Antibody mutations against a MoaD/ThiS family protein

The site on this MoaD/ThiS family protein from Verrucomicrobiales poses a mixed chemical problem. A largely nonpolar loop lies beside helices that expose a phenylalanine, a glutamine and several charged side chains, so a binder has to cover greasy surface while accommodating polar groups nearby. All structures and outcomes here are computed predictions, not measurements.

Target sequence: MVLKIILFSVLQDVAGEQQIEMEVPMCGCNVEELLQFLYGKWAELEKWDSVIRIAVEHDYVDRTFKLRDGHVVALMPPMQGG

Starting antibody Fv: VH: EVQLQESGPSLVKPSQTLSLTCSVTGDSDTSYRYSWIRKFPGNKLEYMGYITGNGSTYYHPSLKSRISITRDTSKNQYYLQLNSVTTEDTATYYCARYGDGYWGQGTSVTVSS VL: DIVLTQSPATLSVTPGDSVSLSCRASQSISFLFHWYQQKSHESPRLLIKYLPERLSGIPSRFSGSGSGTDFTLSINSVETEDFGMYFCQQVSLLPYTFGGGTKLEIK

Numbering is sequential along each chain. Binder residues are marked VH or VL, and unmarked numbered residues belong to the target.

The first mutant combines VH Ser31 to Asp, VL Ile29 to Ser and VL Phe31 to Leu. The original serine rests on Ala43 and Glu44, the isoleucine grazes Met26, and the phenylalanine lies against Val24, Pro25, Met26, Cys29 and Phe37. The mutant is predicted to bind far more weakly than the start. No reliable pose emerges; losing the ring's broad nonpolar contact is one plausible cause among the three changes.

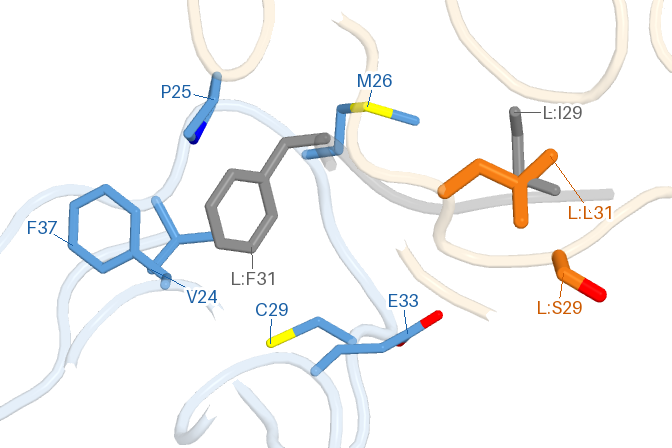
VL Phe31 to Leu and VL Ile29 to Ser are overlaid on the earlier pose near Pro25, Met26 and Phe37, with old side chains gray, new ones orange and target residues blue. Each close-up shows one of several predicted models, with close polar atoms joined by dashes; the description keeps to bonds found in a majority of the models.

Next come VH Asn54 to Leu, VL Tyr50 to Phe and VL Leu51 to Glu. The asparagine touches Lys47 and hydrogen bonds to its backbone, the tyrosine meets Phe37, and the leucine brushes Pro25. Predicted affinity is about unchanged, and the start remains the running best. VH Leu54 touches Lys47 without the bond, VL Phe50 adds Gly40, and VL Glu51 finds no steady partner. Contacts with Pro25, Met26 and Gln36 lapse elsewhere, so gains and losses may cancel.

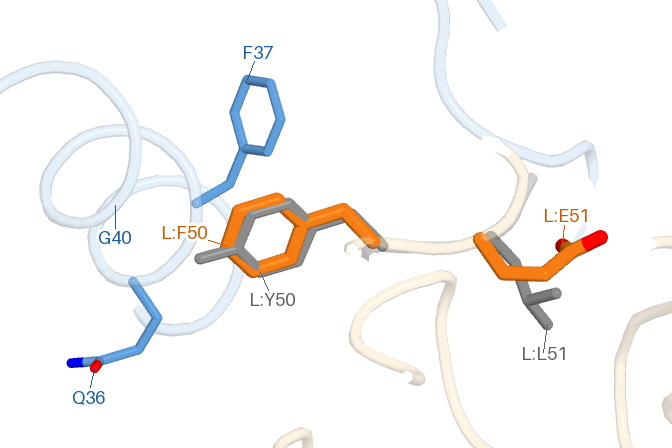
VL Tyr50 to Phe and VL Leu51 to Glu appear with Gln36, Phe37 and Gly40.

VH Ser31 to Gly, VH Thr52 to Ala and VH Gly99 to Val alter, respectively, contacts with Ala43 and Glu44, with Glu46, and faintly with Gly40. Together they are expected to reduce affinity sharply. The complex cannot be placed with confidence, though lost packing or crowding near Gly40 could contribute.

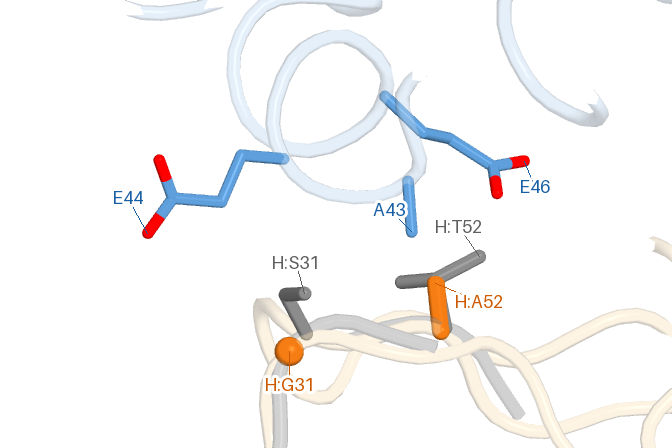
VH Ser31 to Gly and VH Thr52 to Ala are overlaid on the earlier pose beside Ala43, Glu44 and Glu46.

VL Leu32 to Tyr changes a CDR-L1 residue seated against Glu33 and Phe37. It is predicted to destabilize the complex greatly. There is no dependable pose, but the longer, rigid phenol may not fit the leucine's space.

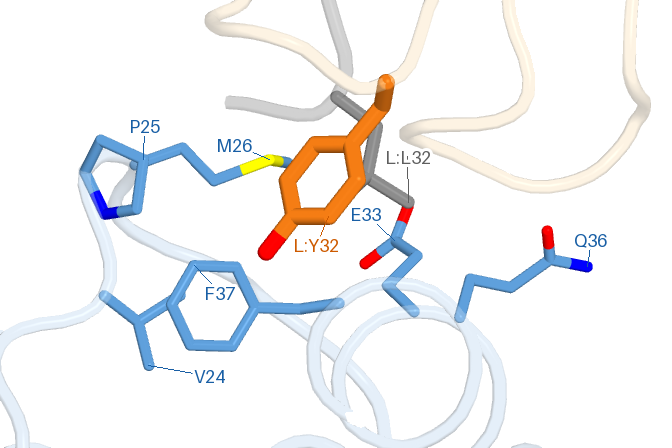
VL Leu32 to Tyr is shown with Glu33, Gln36 and Phe37.

VL Pro52 to Val replaces a CDR-L2 contact with Pro25. This mutant is predicted to bind more tightly and becomes the running best. Valine still meets Pro25 and VL Leu51 gains Met26, while VL Phe71 leaves Met26 and VL Tyr96 loses its hydrogen bond to Gln36. Removing proline's backbone constraint may let the loop settle better.

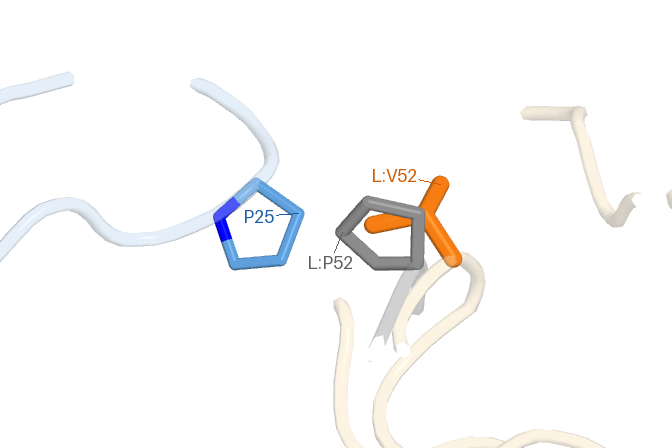
VL Pro52 to Val is shown beside Pro25.

The next mutant carries VH Thr52 to Ser, VH Tyr98 to Phe and VL Ile29 to Leu. The threonine touches Glu46, the isoleucine skims Met26, and the CDR-H3 tyrosine lies on Tyr39 and Gly40 while hydrogen bonding to the Gln36 backbone. It is predicted to bind worse than the running best. Phenylalanine keeps the packing without the bond, serine scarcely reaches Glu46, the new leucine grazes Cys27, and VL Leu51 loses Met26. The missing tyrosine hydroxyl is a reasonable suspect, though it is not tested alone.

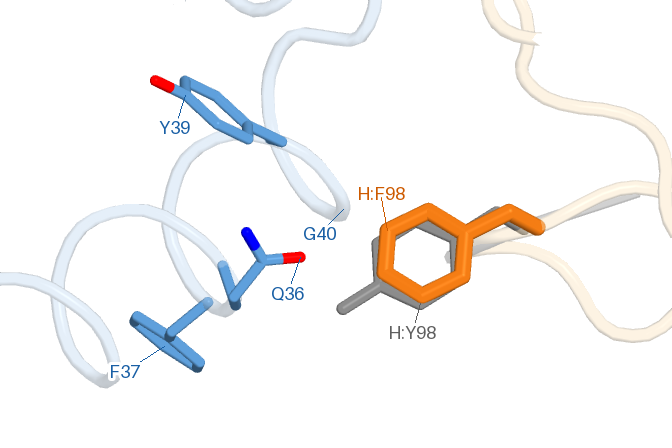
VH Tyr98 to Phe appears with Gln36, Tyr39 and Gly40.

VL Tyr50 to Trp enlarges the CDR-L2 ring that rests on Phe37. The mutation is expected to enhance affinity and is carried forward. Tryptophan keeps that contact, and VL Leu51 shifts from Met26 to Pro25. The broader indole probably covers this nonpolar surface more fully.

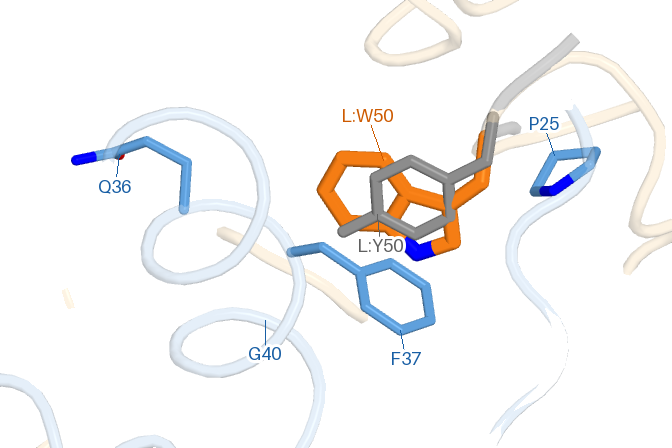
VL Tyr50 to Trp is shown with Pro25, Phe37 and Gly40.

VL Phe31 to Met exchanges the ring now touching Val24, Pro25, Cys29 and Phe37 for a flexible chain. The mutant is predicted to bind more weakly. Methionine reaches the same residues, although VH Asn54 loses its packing against Lys47. A flat, rigid ring likely fills this patch better.

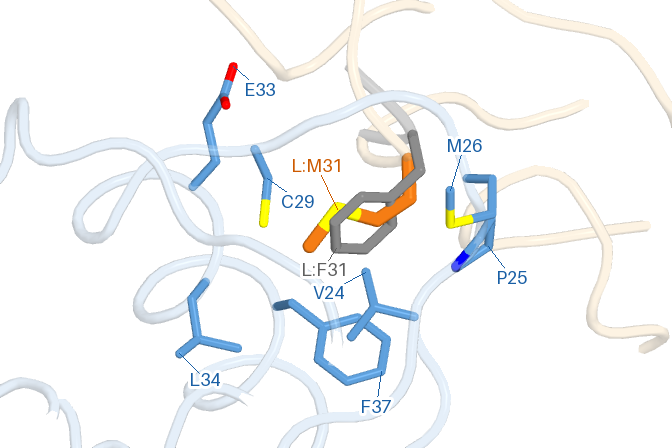
VL Phe31 to Met appears among Val24, Pro25, Cys29 and Phe37.

VL Ser30 to Tyr replaces a small CDR-L1 residue that hydrogen bonds to Glu33. It is predicted to bind far worse. Tyrosine spreads over Met26, Cys27, Gly28, Cys29 and Glu33, but the bond disappears and VL Leu51 leaves Pro25. Its bulk may disturb the neighboring fit despite the wider contact.

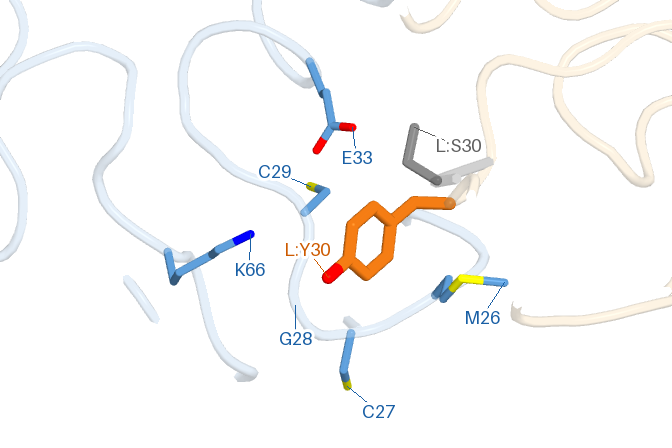
VL Ser30 to Tyr is shown with Met26 through Cys29 and Glu33.

VL Ile29 to Tyr changes a residue with no lasting target contact in the running best. It is expected to reduce affinity greatly. Tyrosine only grazes Glu33, and VL Ser30 loses its hydrogen bond there. The isoleucine may support the shape of CDR-L1 from within.

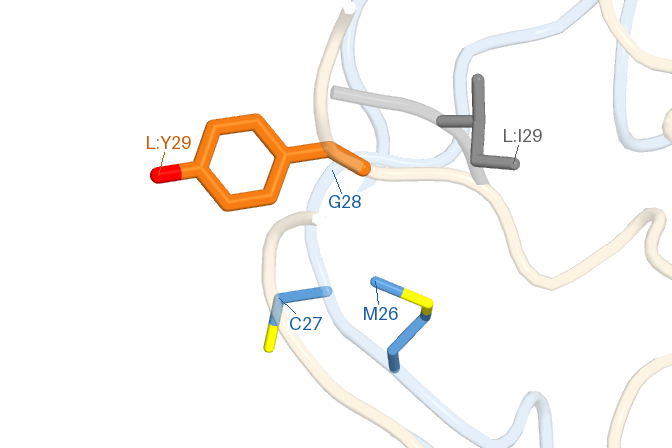
VL Ile29 to Tyr appears near Met26, Cys27 and Gly28, with the old binder overlaid on the new pose.

VL Leu51 to Ala shortens a side chain lying against Pro25. The change is predicted to destabilize the complex severely. No trustworthy pose results, but alanine is probably too short to supply the same nonpolar packing.

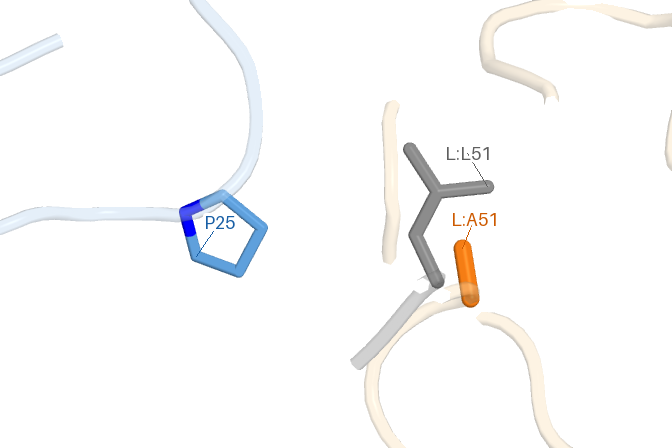
VL Leu51 to Ala is shown beside Pro25.

VL Phe31 to Thr puts a small polar residue where the ring meets Val24, Pro25, Cys29 and Phe37. This mutant is predicted to bind much more weakly. Its placement is uncertain, though threonine presumably leaves much of the hydrophobic patch uncovered.

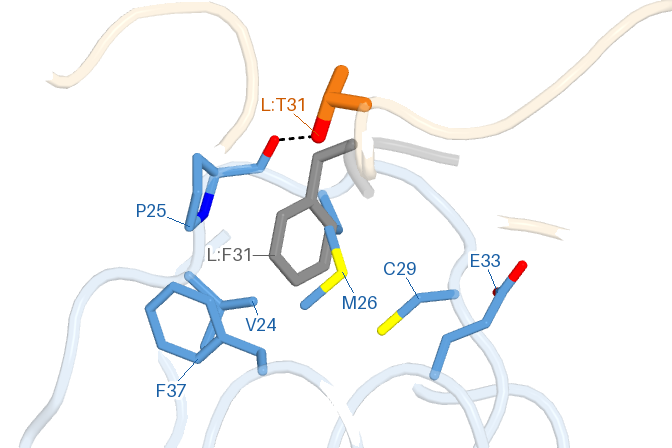
VL Phe31 to Thr appears with Val24, Pro25, Cys29 and Phe37.

VL Phe31 to Ile offers the same patch a branched hydrocarbon. It is far inferior by the score. Isoleucine retains Val24, Pro25 and Phe37 but loses Cys29, which VL Ser30 picks up. Hydrophobicity alone seems insufficient without the ring's reach and shape.

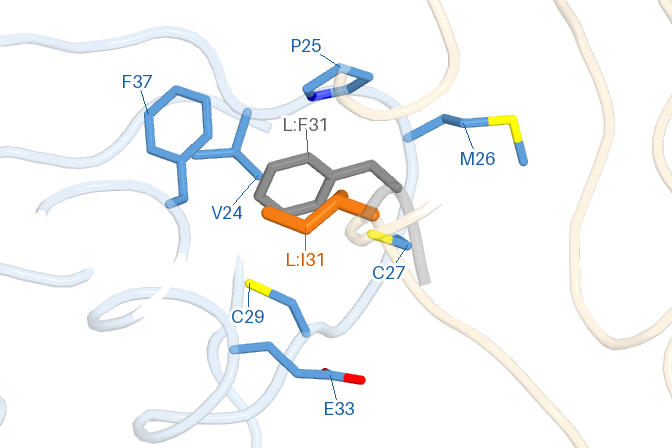
VL Phe31 to Ile is shown with Val24, Pro25, Cys29 and Phe37.

Another mutant joins VL Phe31 to Ile with VH Arg33 to Tyr and VH Gly99 to His. Besides the ring on the nonpolar patch, this replaces a glycine just touching Gly40 and a CDR-H1 arginine that hydrogen bonds to Gln36 and forms a salt bridge with Glu46. It is predicted to bind far worse, with no credible pose. The isoleucine is already costly alone, so the VH mutations' share is unclear.

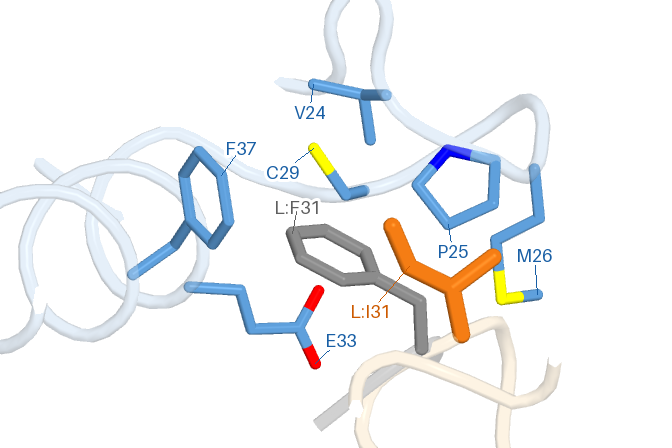
VL Phe31 to Ile is overlaid on the earlier pose near Val24, Pro25, Cys29 and Phe37.

VH Asn54 to Glu comes with VL Val91 to Leu and VL Ser92 to Thr. The CDR-H2 asparagine contacts Lys47 and bonds to its backbone; in CDR-L3, the valine has no steady target partner and the serine hydrogen bonds to Glu33. The combination is predicted to stabilize the complex and becomes the running best. Glutamate rests against Lys47, threonine against Glu33, and leucine makes no lasting contact. Both hydrogen bonds vanish, as does the one from VL Ser30 to Glu33. Charge attraction to Lys47 could help, but no salt bridge appears, and the contacts neither explain the gain nor single out a mutation.

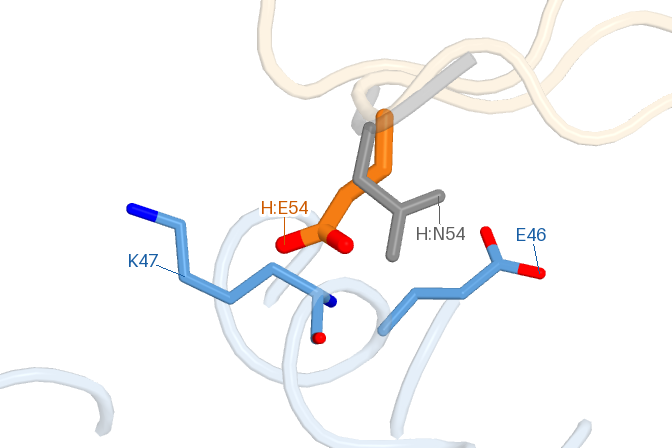
VH Asn54 to Glu is shown with Glu46 and Lys47.

VH Arg33 to Ser changes the residue bonded to Gln36 and paired with Glu46. It is expected to reduce affinity drastically. The pose is unresolved, but serine has neither the charge nor the length of arginine, suggesting that these polar links anchor VH.

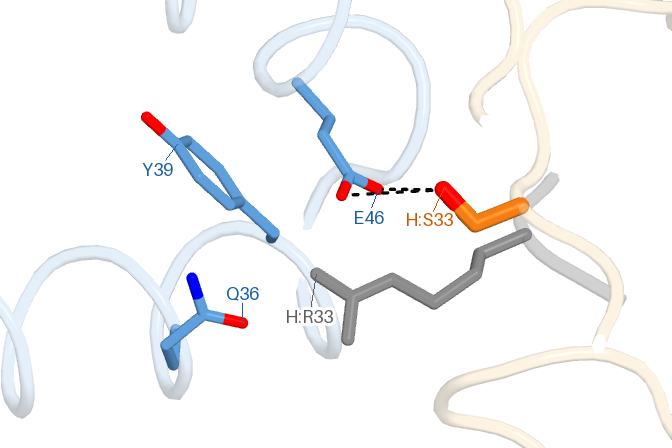
VH Arg33 to Ser appears with Gln36, Tyr39 and Glu46.

VH Tyr32 to Asp, VL Phe31 to Tyr and VL Tyr96 to Phe alter, respectively, a contact with Ala43, the ring on the nonpolar patch and a faint touch on Gln36. The mutant is predicted to bind much more weakly and has no reliable pose. Burying a hydroxyl in the patch or bringing aspartate near the acidic helix could be responsible.

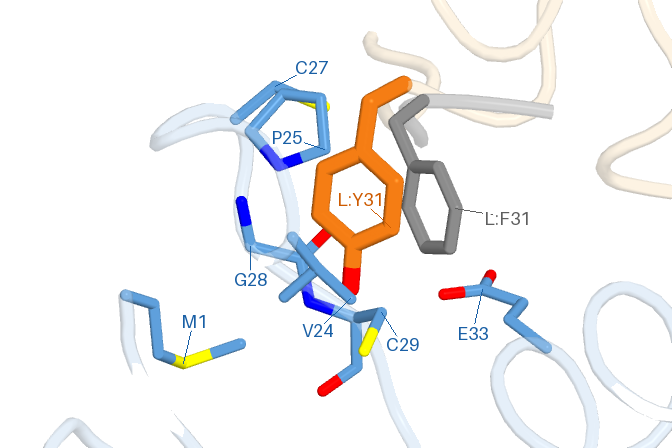
VL Phe31 to Tyr is overlaid on the earlier pose near Val24, Pro25 and Cys29.

VL Ser30 to Phe replaces a serine that now touches Glu33 without a hydrogen bond. It is predicted to bind far worse. The ring contacts Met26, Gly28, Cys29 and Glu33, much as tyrosine does. With no such bond left to lose, bulk is the likelier problem for both aromatics.

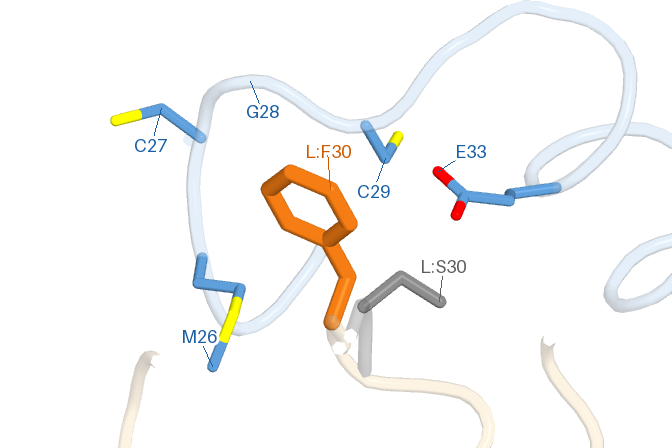
VL Ser30 to Phe is shown with Met26 through Cys29 and Glu33.

The best design overall carries VH Asn54 to Glu, VL Tyr50 to Trp, VL Pro52 to Val, VL Val91 to Leu and VL Ser92 to Thr. It is predicted to bind far more tightly than the start, with a confidently modelled interface.

Final sequence: VH: EVQLQESGPSLVKPSQTLSLTCSVTGDSDTSYRYSWIRKFPGNKLEYMGYITGEGSTYYHPSLKSRISITRDTSKNQYYLQLNSVTTEDTATYYCARYGDGYWGQGTSVTVSS VL: DIVLTQSPATLSVTPGDSVSLSCRASQSISFLFHWYQQKSHESPRLLIKWLVERLSGIPSRFSGSGSGTDFTLSINSVETEDFGMYFCQQLTLLPYTFGGGTKLEIK

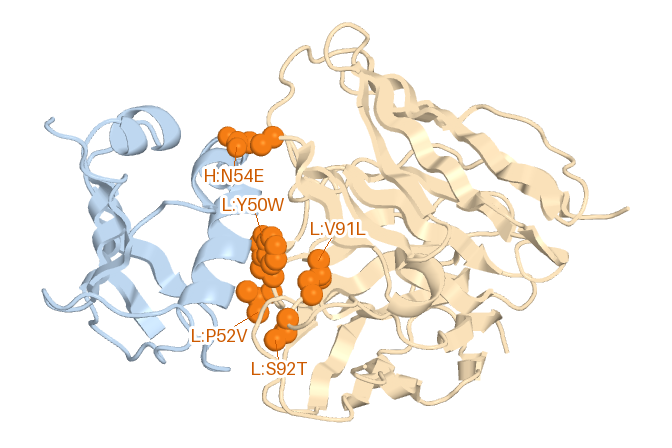
The whole final complex shows the target in pale blue and the binder in pale orange, with side chains that differ from the start as orange spheres.

The predictions favor a binder that fits nonpolar side chains closely around Pro25 and Phe37. That means phenylalanine at VL position 31, where methionine, isoleucine and threonine all fall short, supported by VL Leu32, VL Trp50, VL Leu51 and VL Val52. Along the helices, they favor the long, positive VH Arg33 for Gln36 and Glu46 and, less certainly, VH Tyr98 with its hydroxyl on the Gln36 backbone. VH Glu54, VL Leu91 and VL Thr92 are supported only as a set. The changes to avoid are aromatic bulk at VL positions 29, 30 and 32, even where it adds contacts, and short replacements for VL Leu51 or VH Arg33.